Side-chain swaps in a minibinder against the TNT 1-94 Pol polyprotein

The target was the retrovirus-related Pol polyprotein from transposon TNT 1-94, from rosids, of which this sequence may be a single domain: MEAYLEALDLWEAIEEDYEVLPLPDNPTVAQIRSYEERKIRKEKAKSCLFAGVSQTIFTRVMALKTAKSIWDYLKEEYARDERIRSMQVLNLMREFELQRMKEFETIKEYYDKLLGIANKVRLLGSDFADSRIVEKILVTVSERE

The site was mostly helical, running from target T106 to E145. It included the nonpolar I107, Y111, V134, I137, L138 and V141 and the polar K108, D130, S131, E135 and S142. Every structure and binding outcome here was predicted by computer, and none was measured.

The starting binder, the first running best, had 92 residues: PIESEFARYREALRLARENPENEEEYIRPVMASLPEIFDALDEAIAGRRAGRASPAEETLRERFGLETEVDSDGILRVTDSDGTVVFQARLR

Modelled complex:
């Protein structure tokens, strides 16, 4: 296991050391041929690096590296997005709980504010029960002094 | 005695708490009725701020089981059939 993980690190070093510059716009025949030769040379260097490794092991290392790298990247992006979404939801729920009916605000305006916050939570993919809206209105009304 | 609309709302909340898997069934009718009762309450407040009782106060009484009165401090009180104050608004 560790041996082909080291091979993956060495593979990345070859990718860096054997950089193949892209073709310019309107390349000549010579430029195209040189580009193809450099690509082939880079691929051969990778193959030579793994010269002591069976074709089956080499194929498994490449598939594992690619799949693991893609999987790890997607997992981290999802985890970061989930942390951001969760914080936004918590802030909206705090905003909801802090709402109070203002002195000259209509009941309809107050209801629309509460519903608006609840709908923002729902759009972020979190549950917000309508019963919480009803309960908030009934509590606010009965506690008014 | 006729049960007030707010008493129906409290019962719906109780049932939803006791039966979370059926919450939408109990609360959907409440959510559908809220705009009408809120419009009547807002209209009653606006009328009293203009110095007159609104026809909405009769709607509140006859359709929703809610009584309205203005106290000496200039506060409109809305009470349900058991005398519980369910809403208050300062008129000035």
């Amino acid at each position: 296991m560790e041996a082909y993980l080291e091979a993956l690190d060495l593979w990345e070093a070859i990718e860096e050391d054997y950089e193949v510059l892209p073709l310019p716009d309107n390349p000549t025949v010579a430029q195209i041929r040189s580009y193809e030769e450099r690509k082939i040379r880079k691929e051969k260097a990778k193959s030579c690096l793994f010269a002591g490794v069976s074709q089956t092991i080499f194929t498994r290392v490449m598939a594992l590296k690619t799949a693991k790298s893609i999987w790890d990247y997607l997992k981290e992006e999802y985890a970061r997005d989930e942390r951001i979404r969760s914080m936004q939801v918590l802030n909206l729920m705090r905003e909801f709980e802090l709402q109070r009916m203002k002195e000259f605000e209509t009941i309809k305006e107050y209801y629309d504010k509460l519903l608006g916050i609840a709908n923002k939570v729902r759009l972020l993919g979190s549950d917000f029960a309508d019963s919480r809206i009803v309960e908030k209105i009934l509590v606010t009304v009965s506690e008014r002094e | 005695p006729i049960e007030s609309e707010f008493a129906r709302y409290r019962e719906a909340l109780r049932l939803a708490r006791e039966n979370p898997e059926n919450e939408e069934e109990y609360i959907r009718p409440v959510m559908a009725s809220l705009p009408e009762i809120f419009d009547a309450l807002d209209e009653a407040i606006a009328g009293r701020r203009a110095g007159r009782a609104s026809p909405a106060e009769e709607t509140l009484r006859e359709r929703f089981g809610l009584e309205t009165e203005v106290d000496s401090d200039g506060i409109l009180r809305v009470t349900d059939s058991d005398g519980t104050v369910v809403f208050q608004a300062r008129l000035r």

It met the target with helix 1 (F6 to R17), helix 2 (E23 to R49) and strand 3 (around F87).

The first step, L34A/L41F, made the modelled interaction far weaker. In helix 2, binder L34 had rested on target Y111 and L41 on target I107, but the variant could not be placed reliably. Alanine may have left a gap, or phenylalanine may have crowded I107.

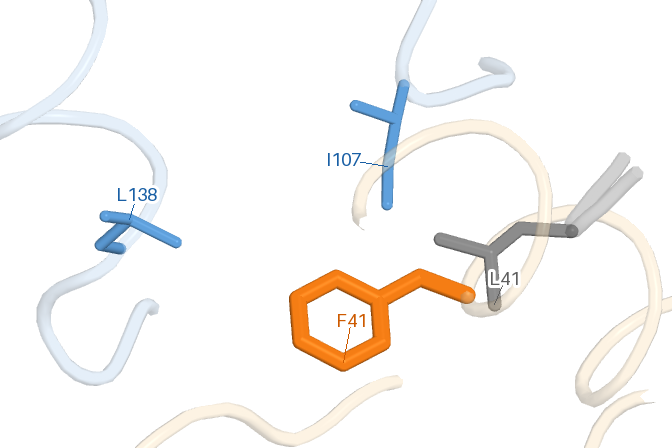
L41F near target I107 and L138, with the old side chain gray, the new one orange and target residues blue. Here and below, any dashes link polar atoms that lie close in one sampled model; the text counts only contacts that most of the models share.

E23H/L41W brought a large predicted loss, and the binding position became uncertain. Binder E23 had hydrogen-bonded to both the backbone and side chain of target S131. Histidine may have been a poor substitute for that carboxylate, and tryptophan too bulky beside target I107.

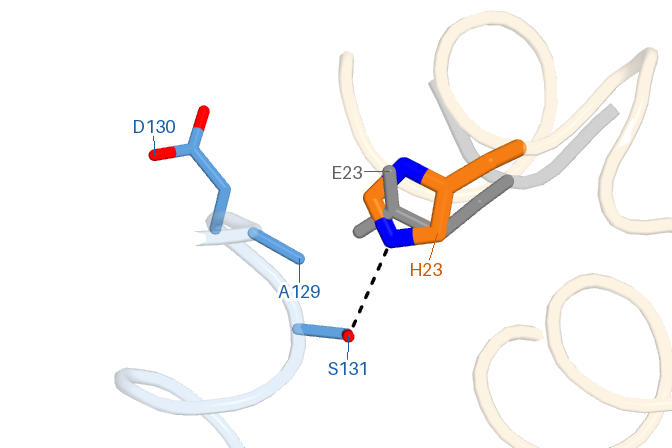
E23H with target A129, D130 and S131.

Predicted binding was reduced by V30I/R90H. Binder I30 lay against target V134, as valine had. On strand 3, R90 had grazed target E103 and H90 grazed F104 instead, while binder Q88 moved against target R144. These small shifts did not explain the loss.

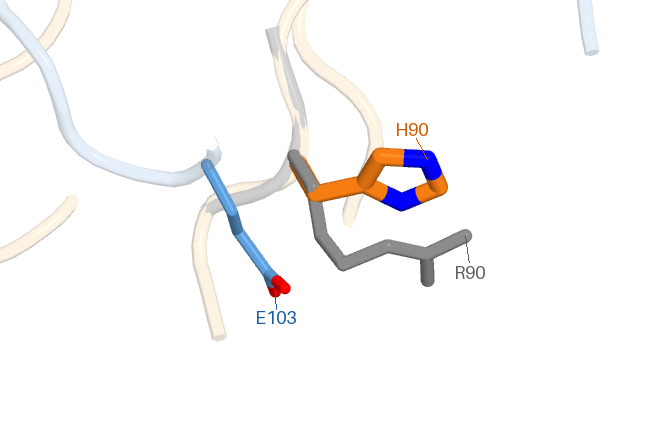
R90H beside target E103.

R17Y/L34A was expected to hurt badly and gave no dependable complex. Tyrosine could not keep binder R17's salt bridge to target E135, and alanine again shortened the side chain facing target Y111. Both variants with L34A had fared poorly, though each carried another swap.

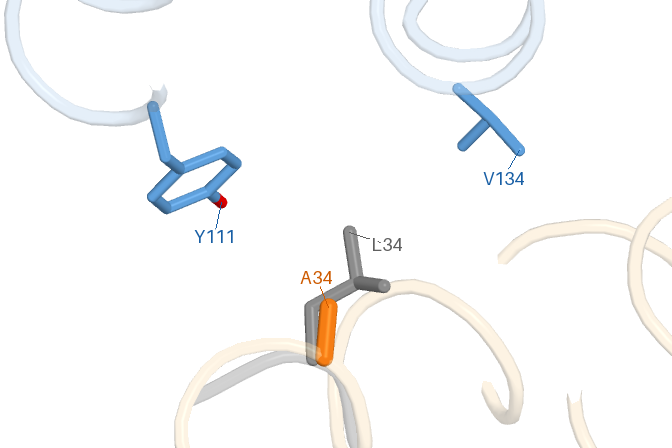
L34A, overlaid on the earlier pose, with target Y111 and V134.

For L13M/R92N, the predicted effect was negative. Binder M13 touched target S131, V134 and E135, just as leucine had, while N92 gave up arginine's faint contact with target F104. Methionine's flexibility may have cost something, but the contacts offered no clear cause.

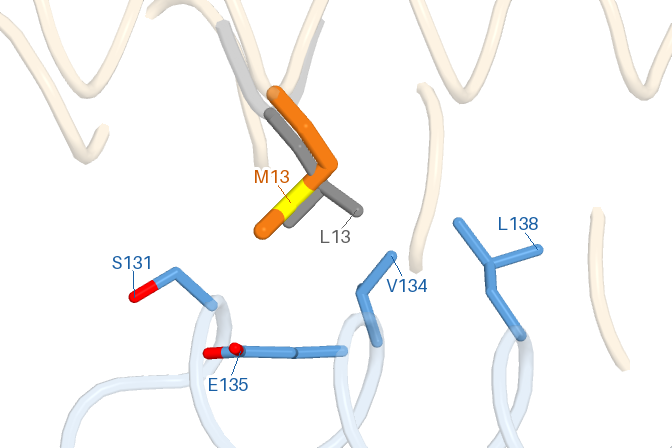
L13M among target S131, V134, E135 and L138.

With L13Y/E23R/Q88Y, predicted binding fell sharply and the binder's placement was unresolved. Arginine could not accept the hydrogen bonds that binder E23 had made with target S131, and tyrosine at 13 may have been too large against the target helix. Binder Q88 had only brushed target R144.

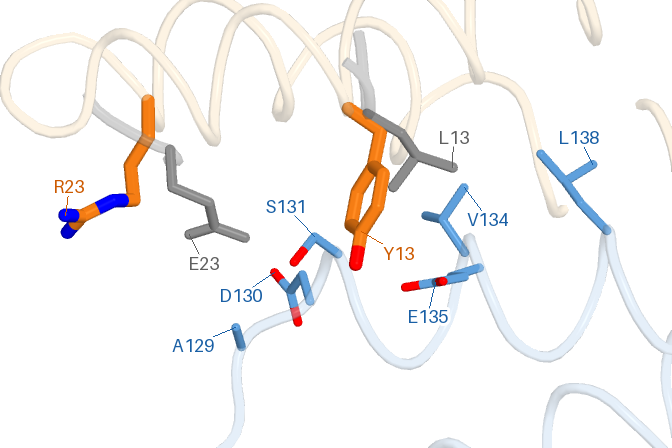
E23R and L13Y, overlaid on the earlier pose, with target A129, D130, S131, V134, E135 and L138.

A large predicted loss followed R17K/E23M/I27V, with no trustworthy pose. Lysine kept the charge that had paired with target E135, and valine trimmed the side chain lying on target D130 and S131. Methionine removed the carboxylate facing S131, plausibly the most disruptive change.

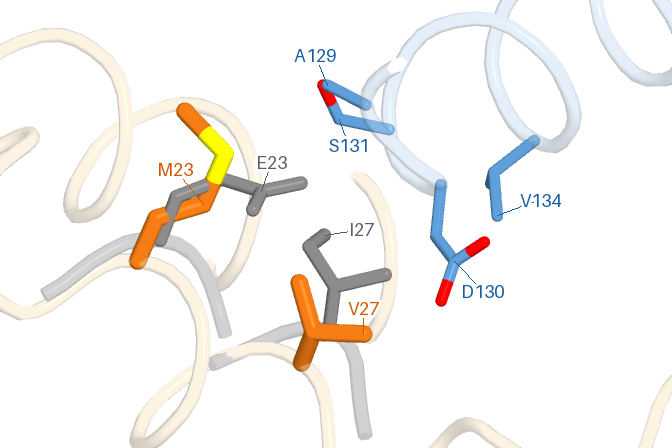
E23M and I27V, overlaid on the earlier pose, with target A129, D130, S131 and V134.

I2P/L41M/Q88R made the modelled interaction stronger. Binder position 2 had no lasting target contact before or after, and M41 kept leucine's contact with target I107. Where Q88 had skimmed target R144, R88 lay against E145, a reasonable partner for a positive side chain. No swap could be credited alone, and all three entered the running best.

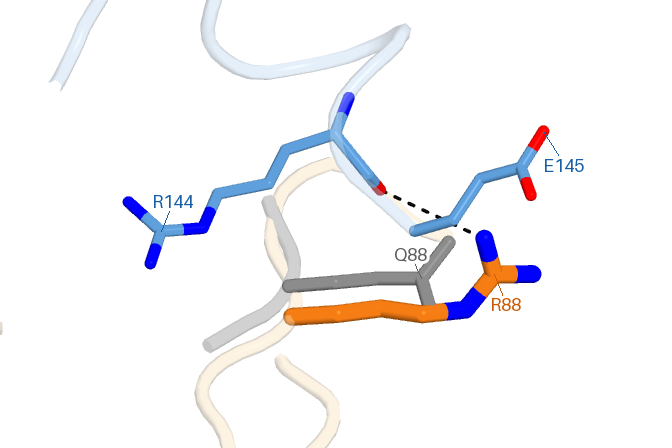
Q88R with target R144 and E145.

I27L/V86A/R92V left predicted binding essentially unchanged and was not kept. Binder L27 covered target D130 and S131 like isoleucine. Position 86 lost its backbone hydrogen bond to target S142, and position 92 its light touch on F104. Elsewhere, binder E23 gained a bond to the target D130 backbone and M31 left target V134, so gains and losses may have cancelled.

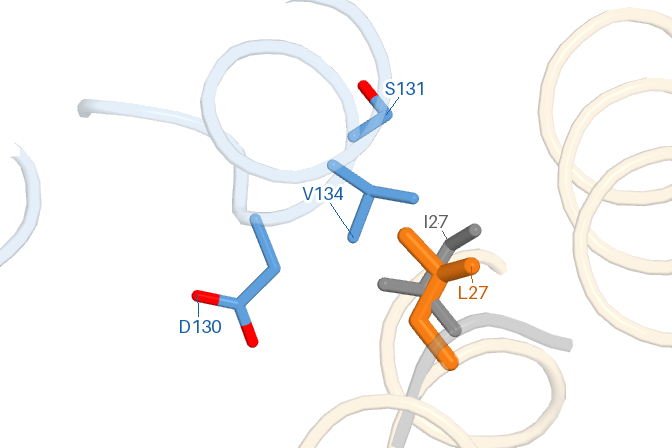
I27L against target D130, S131 and V134.

I27M/F38L gave a predicted gain. The longer binder M27 kept target D130 and S131 and also reached V134. L38 retained phenylalanine's contacts with target I107 and Y111 and traded I137 for K108. Binder E23 added target A129 and the D130 backbone, and P35 met Y111, while binder F6, M31 and F87 lost target V141, V134 and M101, respectively. Helix 2 may have settled more favorably, and both swaps were carried forward.

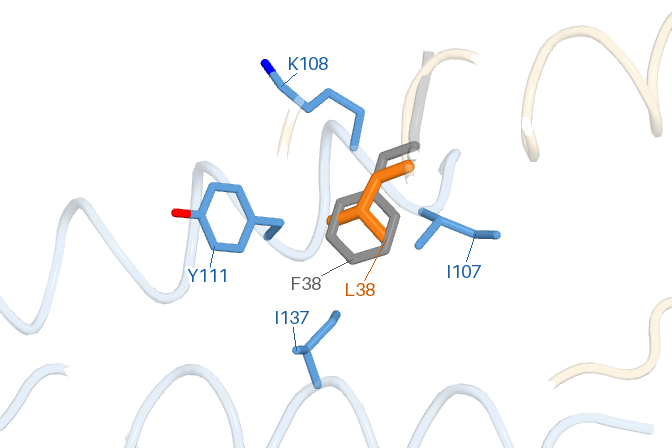
F38L with target I107, K108, Y111 and I137.

The modelled interaction became much weaker with M27Y/L34M, and no pose was convincing. A rigid ring may not have fitted where binder M27 lay across target D130, S131 and V134. Alternatively, target Y111 may have been better matched by leucine's branched shape at 34.

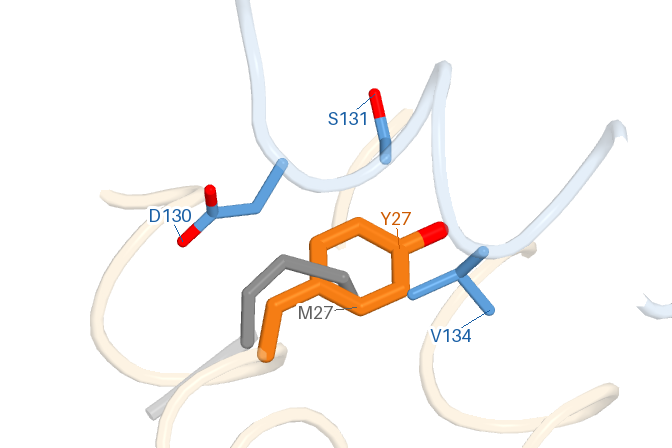
M27Y with target D130, S131 and V134.

V86K/F87W had little predicted effect, so the running best stood. Like valine, binder K86 only skimmed target V141 and S142. W87 kept phenylalanine's contacts with target I107 and V141 and added M101 and R144, but the wider coverage came with no predicted benefit.

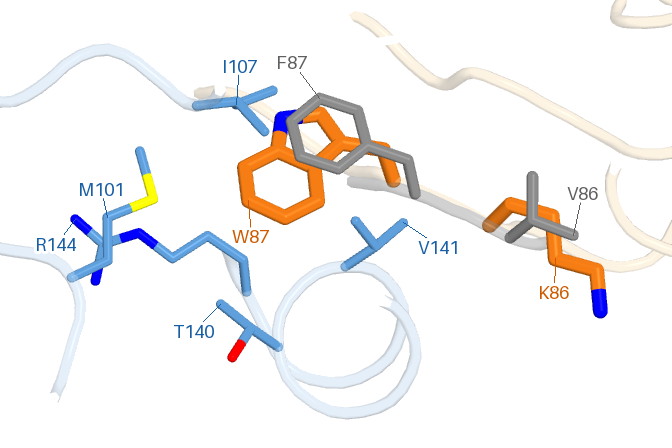
F87W and V86K with target M101, I107, T140, V141 and R144.

The predicted effect of E23S/P35I/R90K was strongly negative, leaving the complex ill-defined. Serine, short and uncharged, probably could not reproduce binder E23's hydrogen bonds to target D130 and S131. Binder P35 had rested on target Y111, so its replacement may also have mattered, whereas R90 had hardly reached target E145.

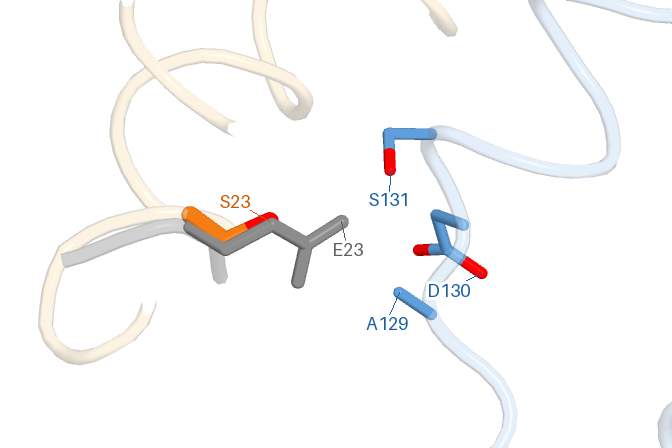
E23S near target A129, D130 and S131.

E23K/M31R greatly reduced predicted binding and yielded no reliable placement. Lysine put a hydrogen-bond donor where binder E23 had been an acceptor for target D130 and S131. Arginine at 31 might have paired with D130, which methionine had touched, but any such benefit was not enough.

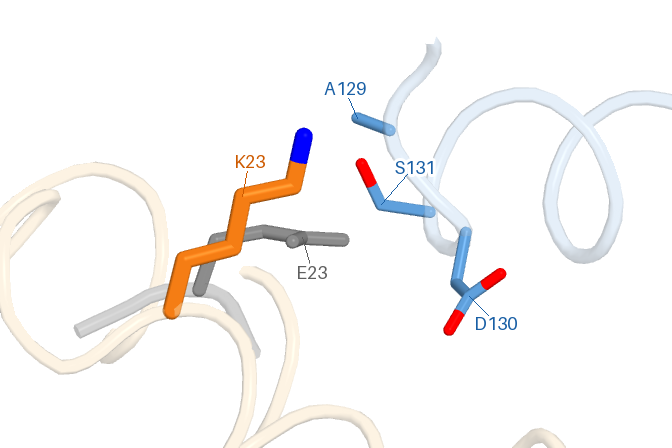
E23K, overlaid on the earlier pose, with target A129, D130 and S131.

E23D/F87A improved predicted binding. Binder D23 kept the hydrogen bonds to the target D130 and S131 backbone and the S131 side chain, using a shorter carboxylate. A87 gave up target I107 but still touched V141. Its neighbors V86 and R88 gained backbone-to-backbone hydrogen bonds with target S142 and V141, while binder D42 lost a hydrogen bond to target T106. Removing the ring may have let strand 3 approach more closely, though neither swap was tested alone. Both joined the running best.

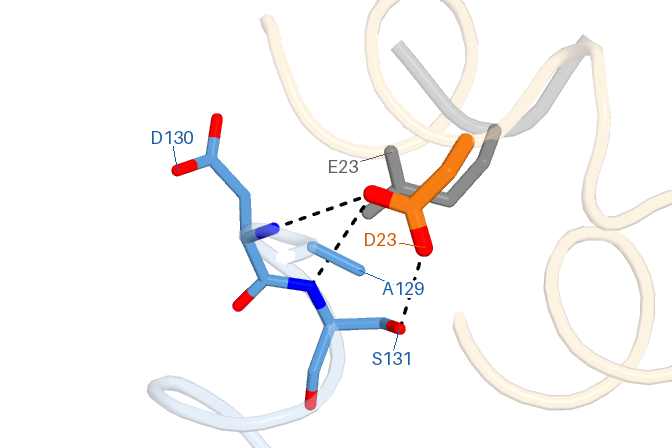
E23D with target A129, D130 and S131.

M31N/L38H was expected to hurt severely, and the binder had no well-defined position. Binder M31 had lain on target D130, and L38 in this running best touched target I107, Y111 and I137. Polar side chains probably suited these spots poorly, especially histidine in the hydrophobic patch.

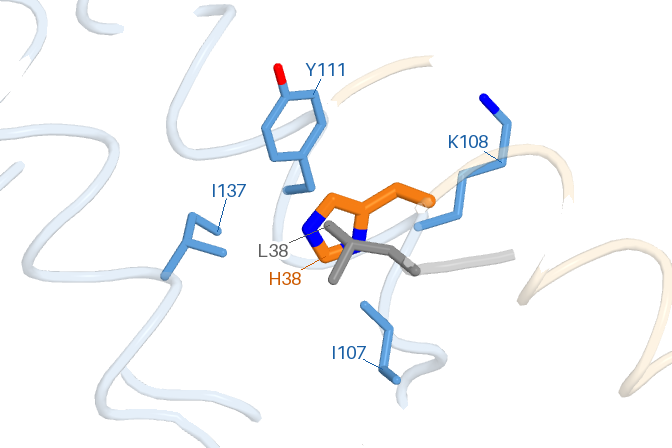
L38H among target I107, K108, Y111 and I137.

Predicted binding stayed about level with N22K/E25A, which was not adopted. Neither binder position, in a loop and in helix 2, made a persistent target contact before or after, consistent with the neutral result.

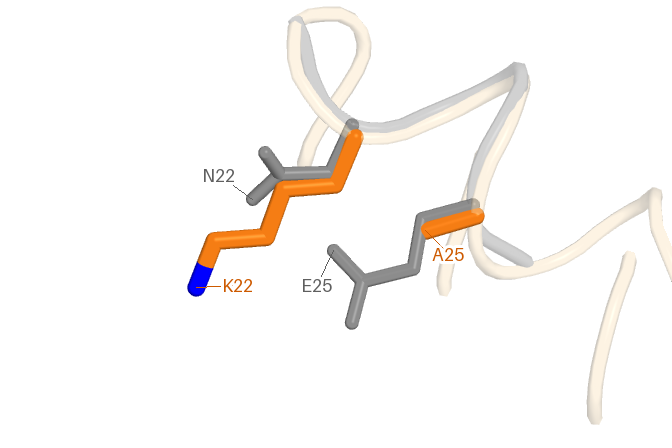
N22K and E25A, with no target residue close enough to be drawn.

The best design overall carried I2P/E23D/I27M/F38L/L41M/F87A/Q88R: PPESEFARYREALRLARENPENDEEYMRPVMASLPEILDAMDEAIAGRRAGRASPAEETLRERFGLETEVDSDGILRVTDSDGTVVARARLR

Its predicted binding was far stronger than that of the start, and its interface was modelled with confidence.

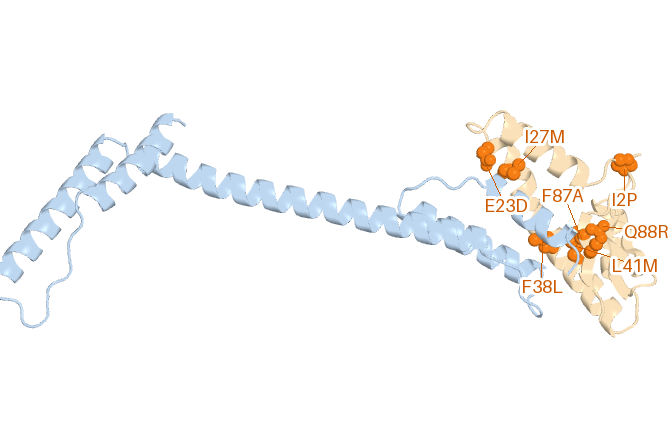
The whole final complex, with the target pale blue, the binder pale orange and side chains that differ from the start as orange spheres.

The predictions favored a small acidic side chain at binder position 23, hydrogen-bonding to target D130 and S131. Aspartate and glutamate both served, whereas every variant with histidine, arginine, methionine, serine or lysine there fared far worse. Further along helix 2, they favored medium-sized nonpolar side chains: M27 and V30 on target V134, M31 on D130, L34 on Y111, L38 on I107, Y111 and I137, and M41 on I107. Binder D42 added hydrogen bonds to the target I107 and K108 backbone.

On helix 1, binder F6 and Y9 covered target L138, and L13 lay on V134 and its neighbors. The starting salt bridge from binder R17 was not among the final contacts. On strand 3, the favored design had a small residue at 87, with positions 86 and 88 pairing through the backbone with target S142 and V141.

The predictions argued against losing the carboxylate at 23, replacing L34, placing aromatic rings at 13, 27 or 41, and putting polar residues at 31 or 38. Because the swaps always came in groups, each of these preferences remained an inference.